The target is an H-NS-like C-terminal domain-containing protein from Chromatiales, annotated as a DNA-binding protein. The site lies in its C-terminal portion and consists mostly of loops.

Target sequence: MSQFDVKNLSADELKKLVNDAEQALRERSKQRVMELRREAEALANELNTSVADIFGLEKGSKQAGKKLPAKYMNPANPSQTWSGRGKRPNWLVDELNKGKKLEDFRI

The starting binder was an antibody Fv: VH: EVQLVQSGAEVKKPGESLKISCKGSGYSFAKYFIGWVRQMPGKGLEWMGIIYPLNSIIRYSPSFQGQVTISADKSISTAYLQWSSLKASDTAMYYCAREKYIGEVWVSDIWGQGTMVTVSS VL: DIQMTQSPSTLSASVGDRVTITCRASQSISSSLAWYQQRPGKAPKLLIYKASILASGVPSRFSGSGSGTEFTLTISSLQPDDFATYYCQHFRFAGLRATFGQGTKVEIK

The two are predicted to dock like this:
């Protein structure tokens, strides 16, 4: 493990070592994120809820102002809603960019 | 197996309260709408209302608005239909159904077995 | 609100008969119509959705057609298990409201 003496490596060997180490760190981080995502999704399914609800990221979580009734909803994912007030949520902007119309989501 | 299991038959008197249940299993309960349907003896099906348990979006048929309360407890995968004061005209079979979005339409693809409610003095 | 009207209300038929049931919507619903079968004493069962697509496990003798305001359910050769009541239904996304037709009872002749 500690048999590398970086002071004895050539310039090309040093560049390769740095590149390999950076690639390994990126891959390790990517794998950890995917594992955490899978665990969060499994927990959400066990608790009969969403990942967003578990972490309090969803606008439908028990926050003070959530009393505004939903006016729009994604029929493919009814947890994605919008009161019609404030910023348009990303799910709606994405659907509008695909050529859908706002009234297609009005409940 | 995906199923909806409803609470047992009820015999009640006018003026009494009642809460009947619909428990889902074998699927992610909170992520599907649950609808309620009434069928009076010898009559057709009447849509009463719908709930999305995850965020408690609820809609009622105009005929049932203010007459019943639809609710859900997602932690136990159960939807409820409730009366504060029963009438003899509430005598009926009550079904719950899972509403699924497929092919850009909504359908009732899984039904509970029904709960018979009899209201008589 | 959209009203769904079925005809006939009752129909007498024999095993092997071709049976046609009509459902009319009070305004255009495109193809957003489902058909349900209810046998005596049983919960309803989905037969057809989007006017013409058979649900899983539904025999091919059942077919649906129509668009707009007029829809038909056809049983090409009636079987003993098909004596039941049939309901059309529309679920309107705007307002999250559903409406059933009044039903068509298919009885043994």
């Amino acid at each position: 493990m500690s048999q590398f003496d970086v002071k004895n490596l050539s310039a090309d060997e040093l560049k390769k070592l740095v590149n390999d180490a950076e690639q390994a760190l990126r891959e390790r981080s990517k794998q950890r994120v995917m594992e955490l995502r899978r665990e969060a999704e499994a927990l959400a399914n066990e608790l009969n809820t969403s990942v967003a609800d578990i972490f309090g990221l969803e606008k439908g979580s028990k926050q003070a102002g959530k009393k505004l009734p939903a006016k729009y909803m994604n029929p493919a994912n009814p947890s994605q809603t919008w009161s019609g007030r404030g910023k348009r949520p990303n799910w709606l902007v994405d659907e509008l960019n695909k050529g859908k119309k706002l009234e297609d989501f009005r409940i | 197996e995906v199923q909806l299991v409803q609470s047992g038959a009820e015999v009640k008197k006018p003026g009494e309260s009642l809460k009947i249940s619909c428990k889902g299993s074998g699927y992610s309960f909170a992520k599907y709408f649950i609808g309620w349907v009434r069928q009076m003896p010898g009559k057709g099906l009447e849509w009463m209302g719908i709930i999305y348990p995850l965020n408690s979006i609820i809609r009622y048929s105009p005929s049932f608005q203010g007459q019943v309360t639809i609710s859900a407890d997602k932690s136990i995968s159960t939807a409820y239909l409730q009366w504060s004061s029963l009438k003899a005209s509430d005598t009926a079979m009550y079904y719950c159904a899972r509403e699924k979005y497929i092919g850009e339409v909504w359908v009732s693809d899984i039904w509970g077995q029904g709960t018979m409610v009899t209201v008589s003095s | 609100d959209i009203q769904m009207t079925q005809s006939p209300s009752t129909l007498s038929a024999s095993v092997g008969d071709r049976v046609t049931i009509t459902c009319r919507a009070s305004q255009s619903i495109s193809s957003s119509l489902a058909w349900y079968q209810q046998r005596p004493g049983k919960a309803p069962k989905l037969l057809i959705y989007k006017a013409s697509i058979l649900a899983s496990g539904v025999p091919s003798r059942f077919s649906g057609s129509g668009s707009g305001t007029e829809f038909t359910l056809t049983i090409s050769s009636l079987q003993p298990d098909d004596f039941a009541t049939y309901y059309c239904q529309h679920f309107r996304f705007a307002g999250l409201r559903a409406t059933f037709g009044q039903g068509t009872k298919v009885e043994i002749k």

The site takes in a proline-rich loop, including target M73, P75, A76, P78 and S79, and the chain's end, from D104 to I107. Binder residues are labelled heavy or light and numbered sequentially along each chain. All structures and outcomes here were predicted by computation at the interface, and none was measured.

## Candidate 1: heavy Y52F

Heavy Y52, in CDR-H2, rested against target P78 and S79. Once it became phenylalanine, the predicted interaction was about as strong as in the starting design, which was retained. The ring kept the same partners, suggesting that the hydroxyl added little in this setting.

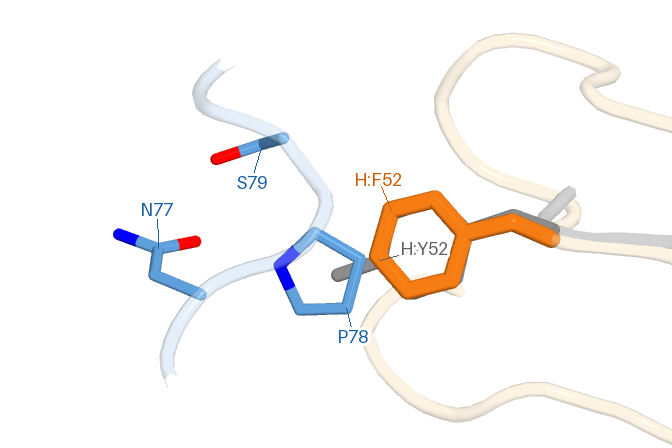
Heavy Y52F beside target N77, P78 and S79, with the old side chain gray, the new one orange and the target's residues blue. The close-ups each come from a single predicted structure, whose polar contacts are dashed; the description keeps to bonds found in a majority of the models.

## Candidate 2: heavy F33V

Heavy F33, in CDR-H1, lay against target M73 and P78. The effect of valine on predicted binding was negative, and it was dropped. The complex could not be modelled with confidence, but a short, branched side chain probably cannot span these nonpolar partners as a ring does.

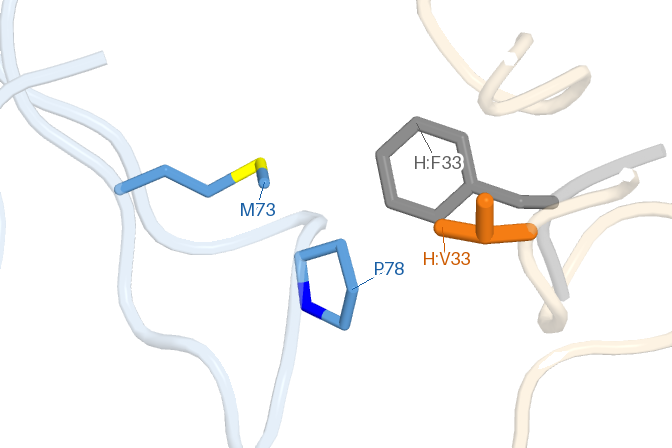
Heavy F33V with target M73 and P78.

## Candidate 3: heavy K31N + F33M + L54Q + R59S

Besides heavy F33, these replacements involved heavy K31, which had no stable partner, heavy L54, which grazed target S79, and heavy R59, which brushed target A70 and I107. They yielded a binder predicted to grip less firmly than the starting design, and were discarded.

Heavy M33 still reached target M73 and P78, heavy N31 and Q54 changed little, and heavy S59 lost touch. Flexible methionine may have been a poorer fit than the ring, though no single replacement could be blamed.

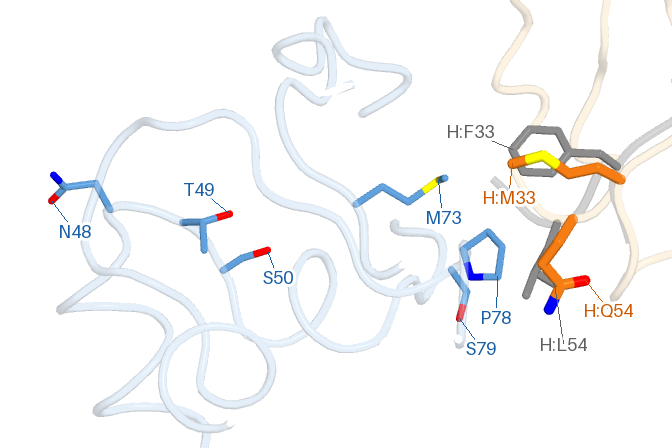
Heavy F33M and L54Q with target residues including M73, P78 and S79.

## Candidate 4: heavy I57L + Y101E + light F93S + A94L

Heavy Y101, in CDR-H3, covered target P75 and A76, while light F93, in CDR-L3, met target M73, P75, F105, R106 and I107. Heavy I57 and light A94 made only glancing contacts. With these replacements, the predicted interaction was severely undermined, and the starting design stayed.

No reliable binding arrangement emerged. Exchanging aromatic rings for polar groups against a largely nonpolar surface was a plausible cause.

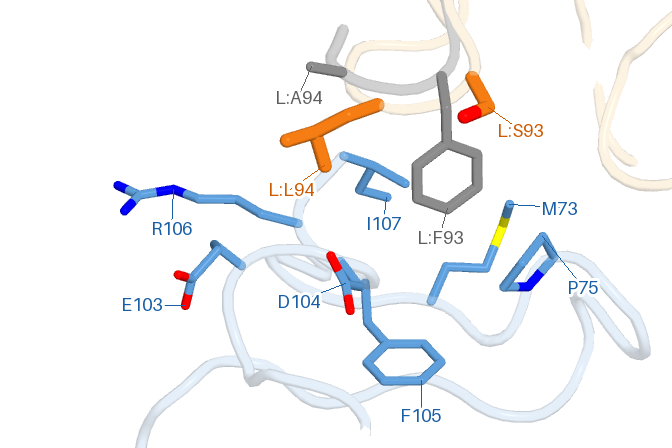
Light F93S and A94L, laid onto the earlier design's pose, with target residues including M73, P75, F105, R106 and I107.

## Candidate 5: heavy L54M

Heavy L54, in CDR-H2, only skimmed target S79. The computed effect of methionine on binding was neutral, so leucine remained. The contact was just as faint afterwards, as might be expected for similar nonpolar side chains at the rim.

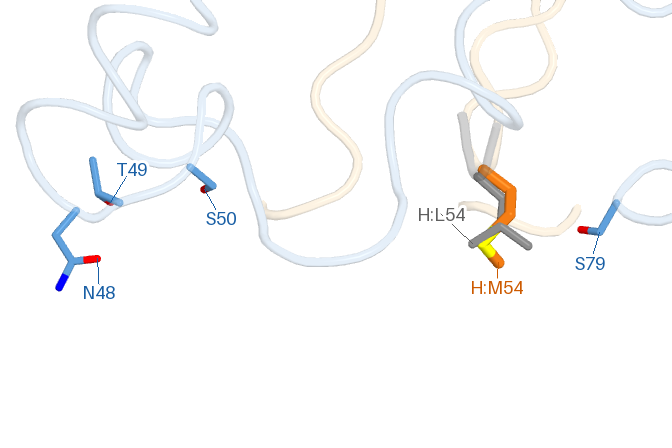
Heavy L54M near target N48, T49, S50 and S79.

## Candidate 6: light A94P

Light A94 lightly touched target R106 and I107. Proline yielded a binder expected to grip about as firmly as the starting design, and was not kept. It settled against target R106, and light G95 formed a backbone-to-backbone hydrogen bond with that residue. Light F93 lost its hold on the same arginine, so gains and losses may have cancelled.

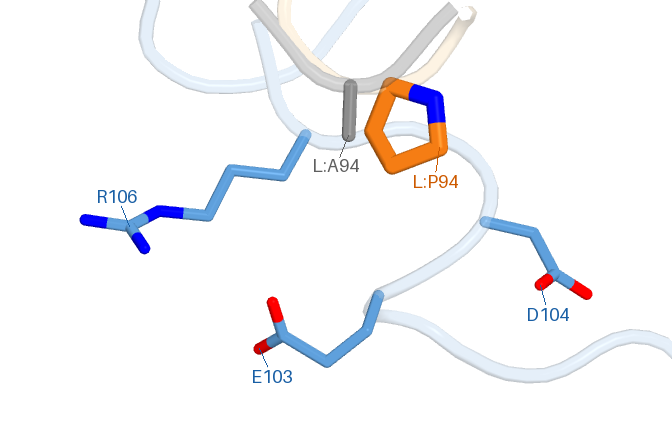
Light A94P near target E103, D104 and R106, with the old binder laid onto the new pose.

## Candidate 7: heavy K31N

Heavy K31, in CDR-H1, had no lasting contact with the target. Once it alone became asparagine, the modelled interaction was essentially preserved, and the starting design stood. The binder shifted, but asparagine found no partner either, making it an unlikely cause of the loss in candidate 3.

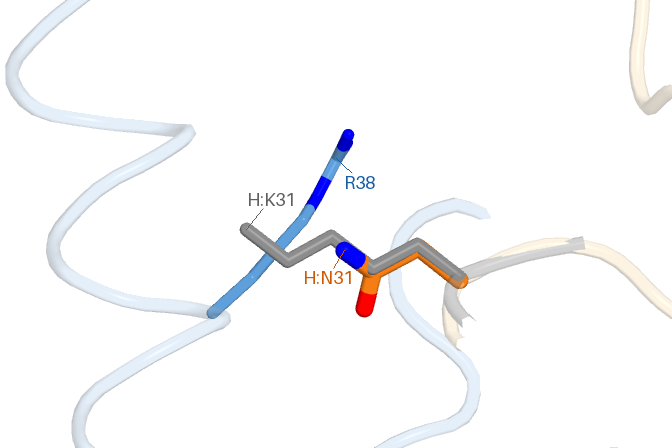
Heavy K31N and target R38, with the old binder laid onto the new pose.

## Candidate 8: heavy W106Y

Heavy W106, in CDR-H3, leaned on target P75 and P78. The effect of tyrosine on predicted binding was positive, and this became the best design so far.

Tyrosine stayed against target P75 and formed a hydrogen bond with its backbone. Proline has no backbone NH, but its carbonyl can accept a bond from a hydroxyl. That bond apparently outweighed the lost packing on target P78 and between light F93 and target R106.

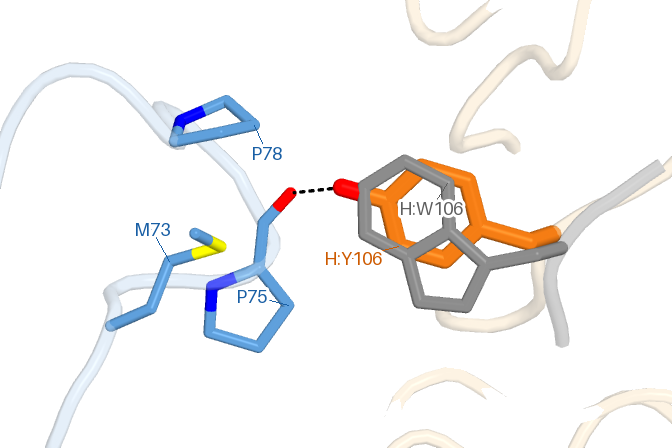
Heavy W106Y with target M73, P75 and P78.

## Candidate 9: light L96S

Light L96, in CDR-L3, sat against target I107. Serine yielded a binder predicted to grip less firmly than the best design so far, and was rejected.

Serine made no persistent contact, and heavy Y52 slipped off target S79. Heavy E104 gained a salt bridge with target K100 and light A94 reached target D104, but these seemingly could not replace the hydrophobic pairing of leucine and isoleucine.

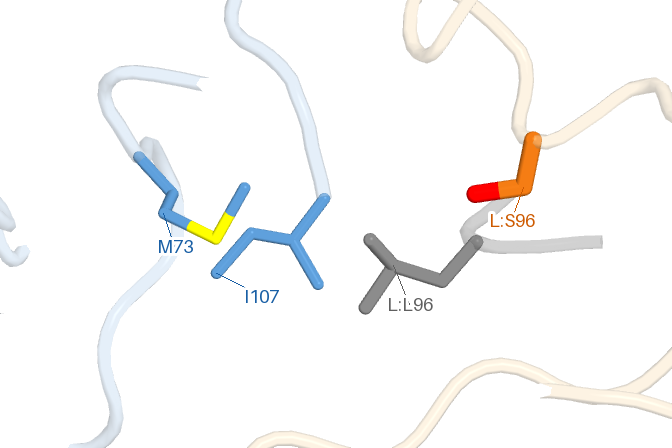
Light L96S with target M73 and I107.

## Candidate 10: heavy Y101F

Heavy Y101 lay over target P75 and A76. Once it became phenylalanine, the predicted interaction was much like that of the best design so far, which was retained. The ring held both partners, suggesting that the hydroxyl was dispensable. Light F93 also gained contact with target D104 and R106, without evident benefit.

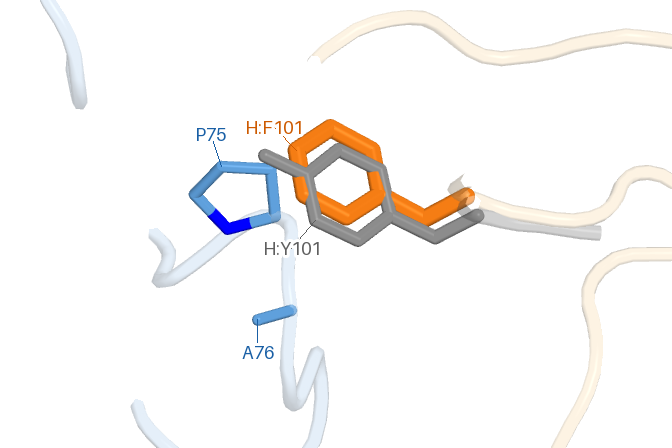
Heavy Y101F with target P75 and A76.

## Candidate 11: heavy S28K + K31Y + Y106L + light F93V

Heavy S28 and K31 had no regular partners, heavy Y106 was bonded to target P75, and light F93 touched target M73, P75, F105 and I107. The combined effect on predicted binding was strongly negative, and nothing was carried forward.

The binder moved. Heavy K28 formed a salt bridge with target E39, and heavy Y31 met target R38, E39 and A42. However, heavy L106 lost contact and light V93 kept only target P75. The new contacts probably could not compensate for removing the central rings.

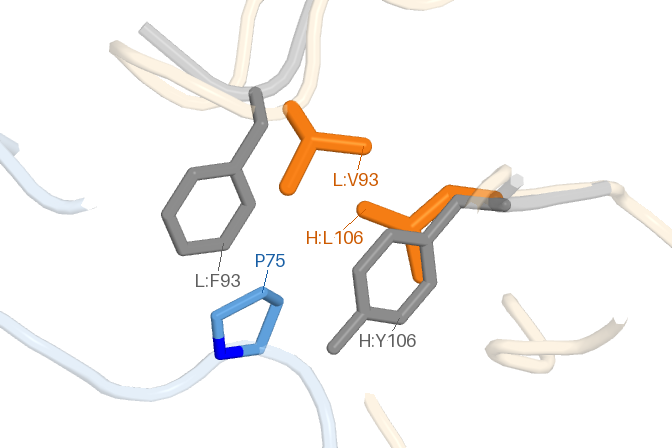
Light F93V and heavy Y106L near target P75, with the old binder laid onto the new pose.

## Candidate 12: heavy Y106F

Heavy Y106 both packed against target P75 and bonded to its backbone. Phenylalanine yielded a binder expected to grip less firmly than the best design so far, so tyrosine stayed.

The ring still touched target P75, and heavy R59 reached target I107, but the hydrogen bond was gone. Since only the hydroxyl had been removed, this supported the inference that the bond explained tyrosine's advantage over tryptophan.

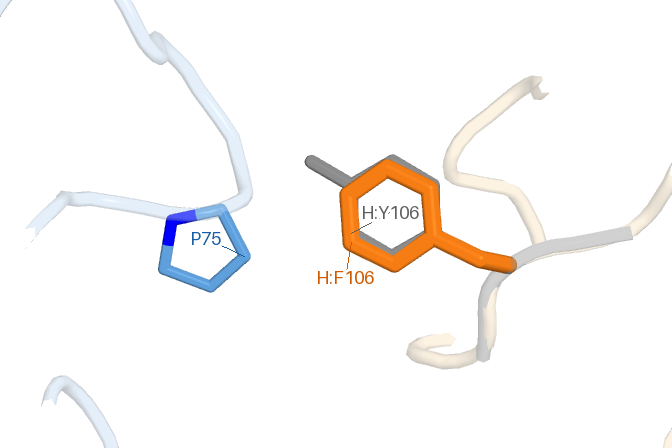
Heavy Y106F and target P75, with the old binder laid onto the new pose.

## Candidate 13: heavy L54F + N55L + Y101V + light G95F

Heavy N55 was hydrogen-bonded to the backbone of target P78, and heavy Y101 covered target P75 and A76. Heavy L54 grazed target S79, and light G95 grazed target R106 and I107. Once all were replaced, the modelled interaction was greatly weakened, and the set was abandoned.

There was no trustworthy complex to inspect. Losing the ring at heavy 101 or crowding the glycine's position could each have contributed.

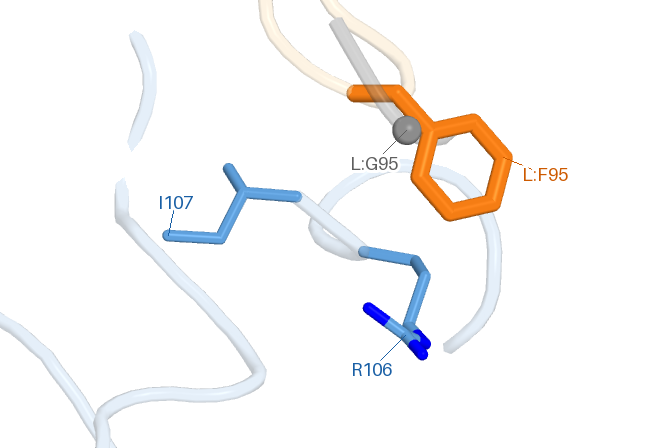
Light G95F with target R106 and I107.

## Candidate 14: heavy N55L

Here heavy N55, the CDR-H2 residue bonded to the backbone of target P78, was replaced alone. The predicted effect on binding was positive, and leucine joined heavy Y106 in the best design so far.

Leucine gave up the bond and packed against target S79, displacing heavy Y52 from that contact. Heavy R59 bonded to the backbone of target I107, and light G95 to that of target R106. The gain may have reflected this wider resettling, and it showed that a replacement from a losing set could help on its own.

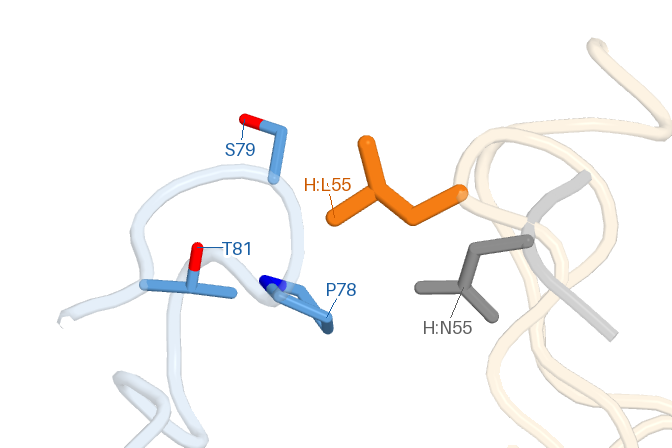
Heavy N55L with target P78, S79 and T81.

## Candidate 15: heavy Y101W

Heavy Y101 still rested on target P75 and A76. Tryptophan yielded a binder predicted to grip about as firmly as the best design so far, and was not adopted. The larger ring found the same partners, suggesting that this small patch accepted any of the aromatic rings tried.

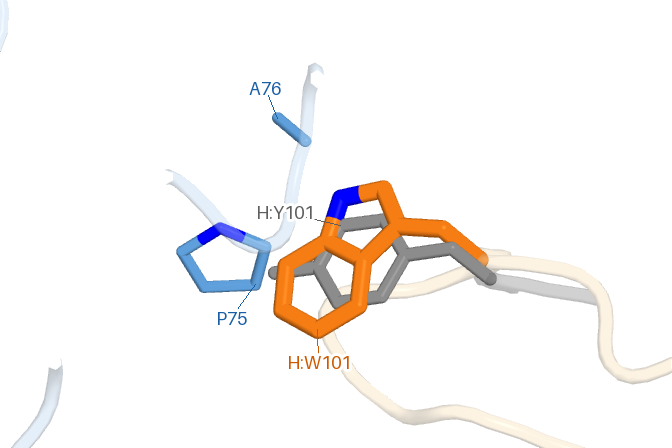
Heavy Y101W with target P75 and A76.

## Candidate 16: heavy L54E + E99L + Y101W + light A94R

Heavy L54 brushed target S50 and S79, heavy E99 in CDR-H3 had no consistent partner, and heavy Y101 covered target P75 and A76. Light A94 skimmed target E103, D104 and R106. Once these replacements were made, the predicted interaction was strengthened, and all were carried forward.

Heavy E54 and Y52 both formed hydrogen bonds with target S79, while heavy W101 kept the same partners and heavy L99 had none. Light R94 packed against target R106 despite their like charges, and light F93 regained that residue. The bonds from heavy R59 and light G95 disappeared.

Polar pairing with the serine was a plausible source of the gain, especially as tryptophan alone had been neutral, but the other replacements were never isolated.

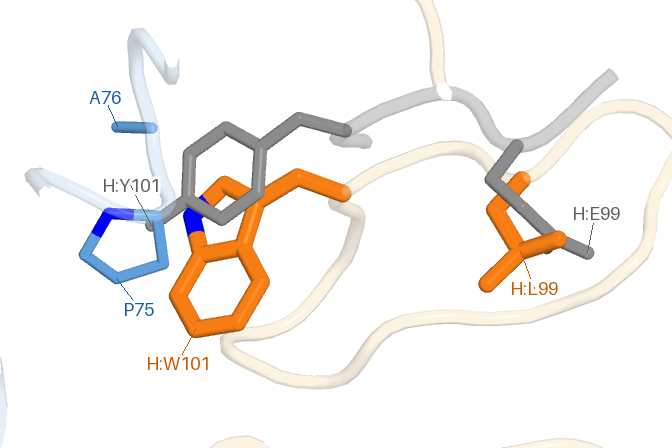
Heavy Y101W and E99L with target P75 and A76.

## Candidate 17: heavy F33N + L55A + I57L + Y106R

Heavy F33 lay against target M73 and P78, heavy L55 against target S79, and heavy Y106 against target P75. Heavy I57 touched the site only lightly. The computed effect on binding was sharply negative, leaving the best design so far unchanged.

The binder could not be placed with confidence. Stripping away rings and the tyrosine hydroxyl probably removed too much support from the proline-rich loop.

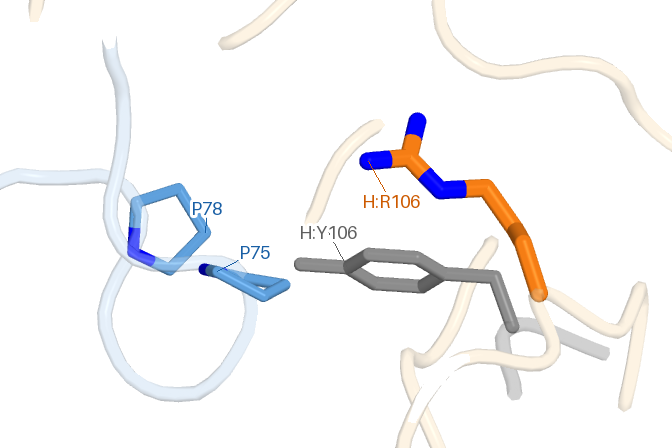
Heavy Y106R, laid onto the earlier design's pose, with target P75 and P78.

## The final design

Candidate 16 was the best overall, carrying heavy L54E + N55L + E99L + Y101W + W106Y + light A94R. It was predicted to bind far better than the start, with moderate confidence in the modelled interface.

Final sequences: VH: EVQLVQSGAEVKKPGESLKISCKGSGYSFAKYFIGWVRQMPGKGLEWMGIIYPELSIIRYSPSFQGQVTISADKSISTAYLQWSSLKASDTAMYYCARLKWIGEVYVSDIWGQGTMVTVSS VL: DIQMTQSPSTLSASVGDRVTITCRASQSISSSLAWYQQRPGKAPKLLIYKASILASGVPSRFSGSGSGTEFTLTISSLQPDDFATYYCQHFRFRGLRATFGQGTKVEIK

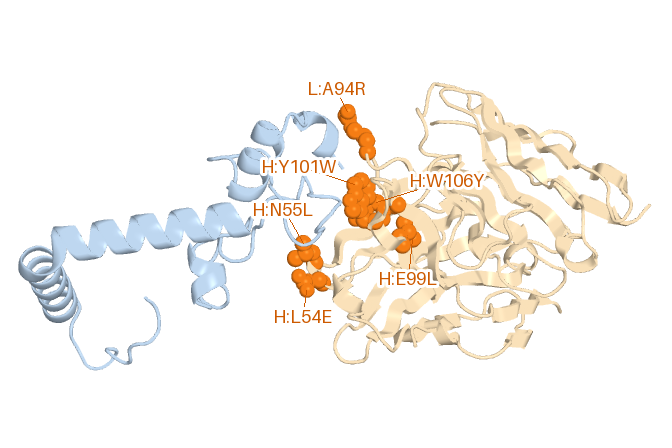
The whole final complex, with the target pale blue, the binder pale orange and the side chains that differ from the start as orange spheres.

The predictions favored aromatic rings over the target's nonpolar loop: phenylalanine at heavy 33 against target M73 and P78, and tyrosine, phenylalanine or tryptophan at heavy 101 against target P75 and A76. At heavy 106 they favored tyrosine specifically, whose hydroxyl reached the backbone of target P75.

Light F93 linked that loop to the target's tail, and leucine at light 96 suited target I107. Around target S79, leucine was preferred to asparagine at heavy 55. Hydrogen-bonding side chains at heavy 52 and 54 also fitted there, although their separate value remained uncertain.

The predictions argued against shrinking the central rings, making them polar, removing the hydroxyl at heavy 106 or putting serine at light 96. New salt bridges at the edge did not rescue designs that had given up these core contacts.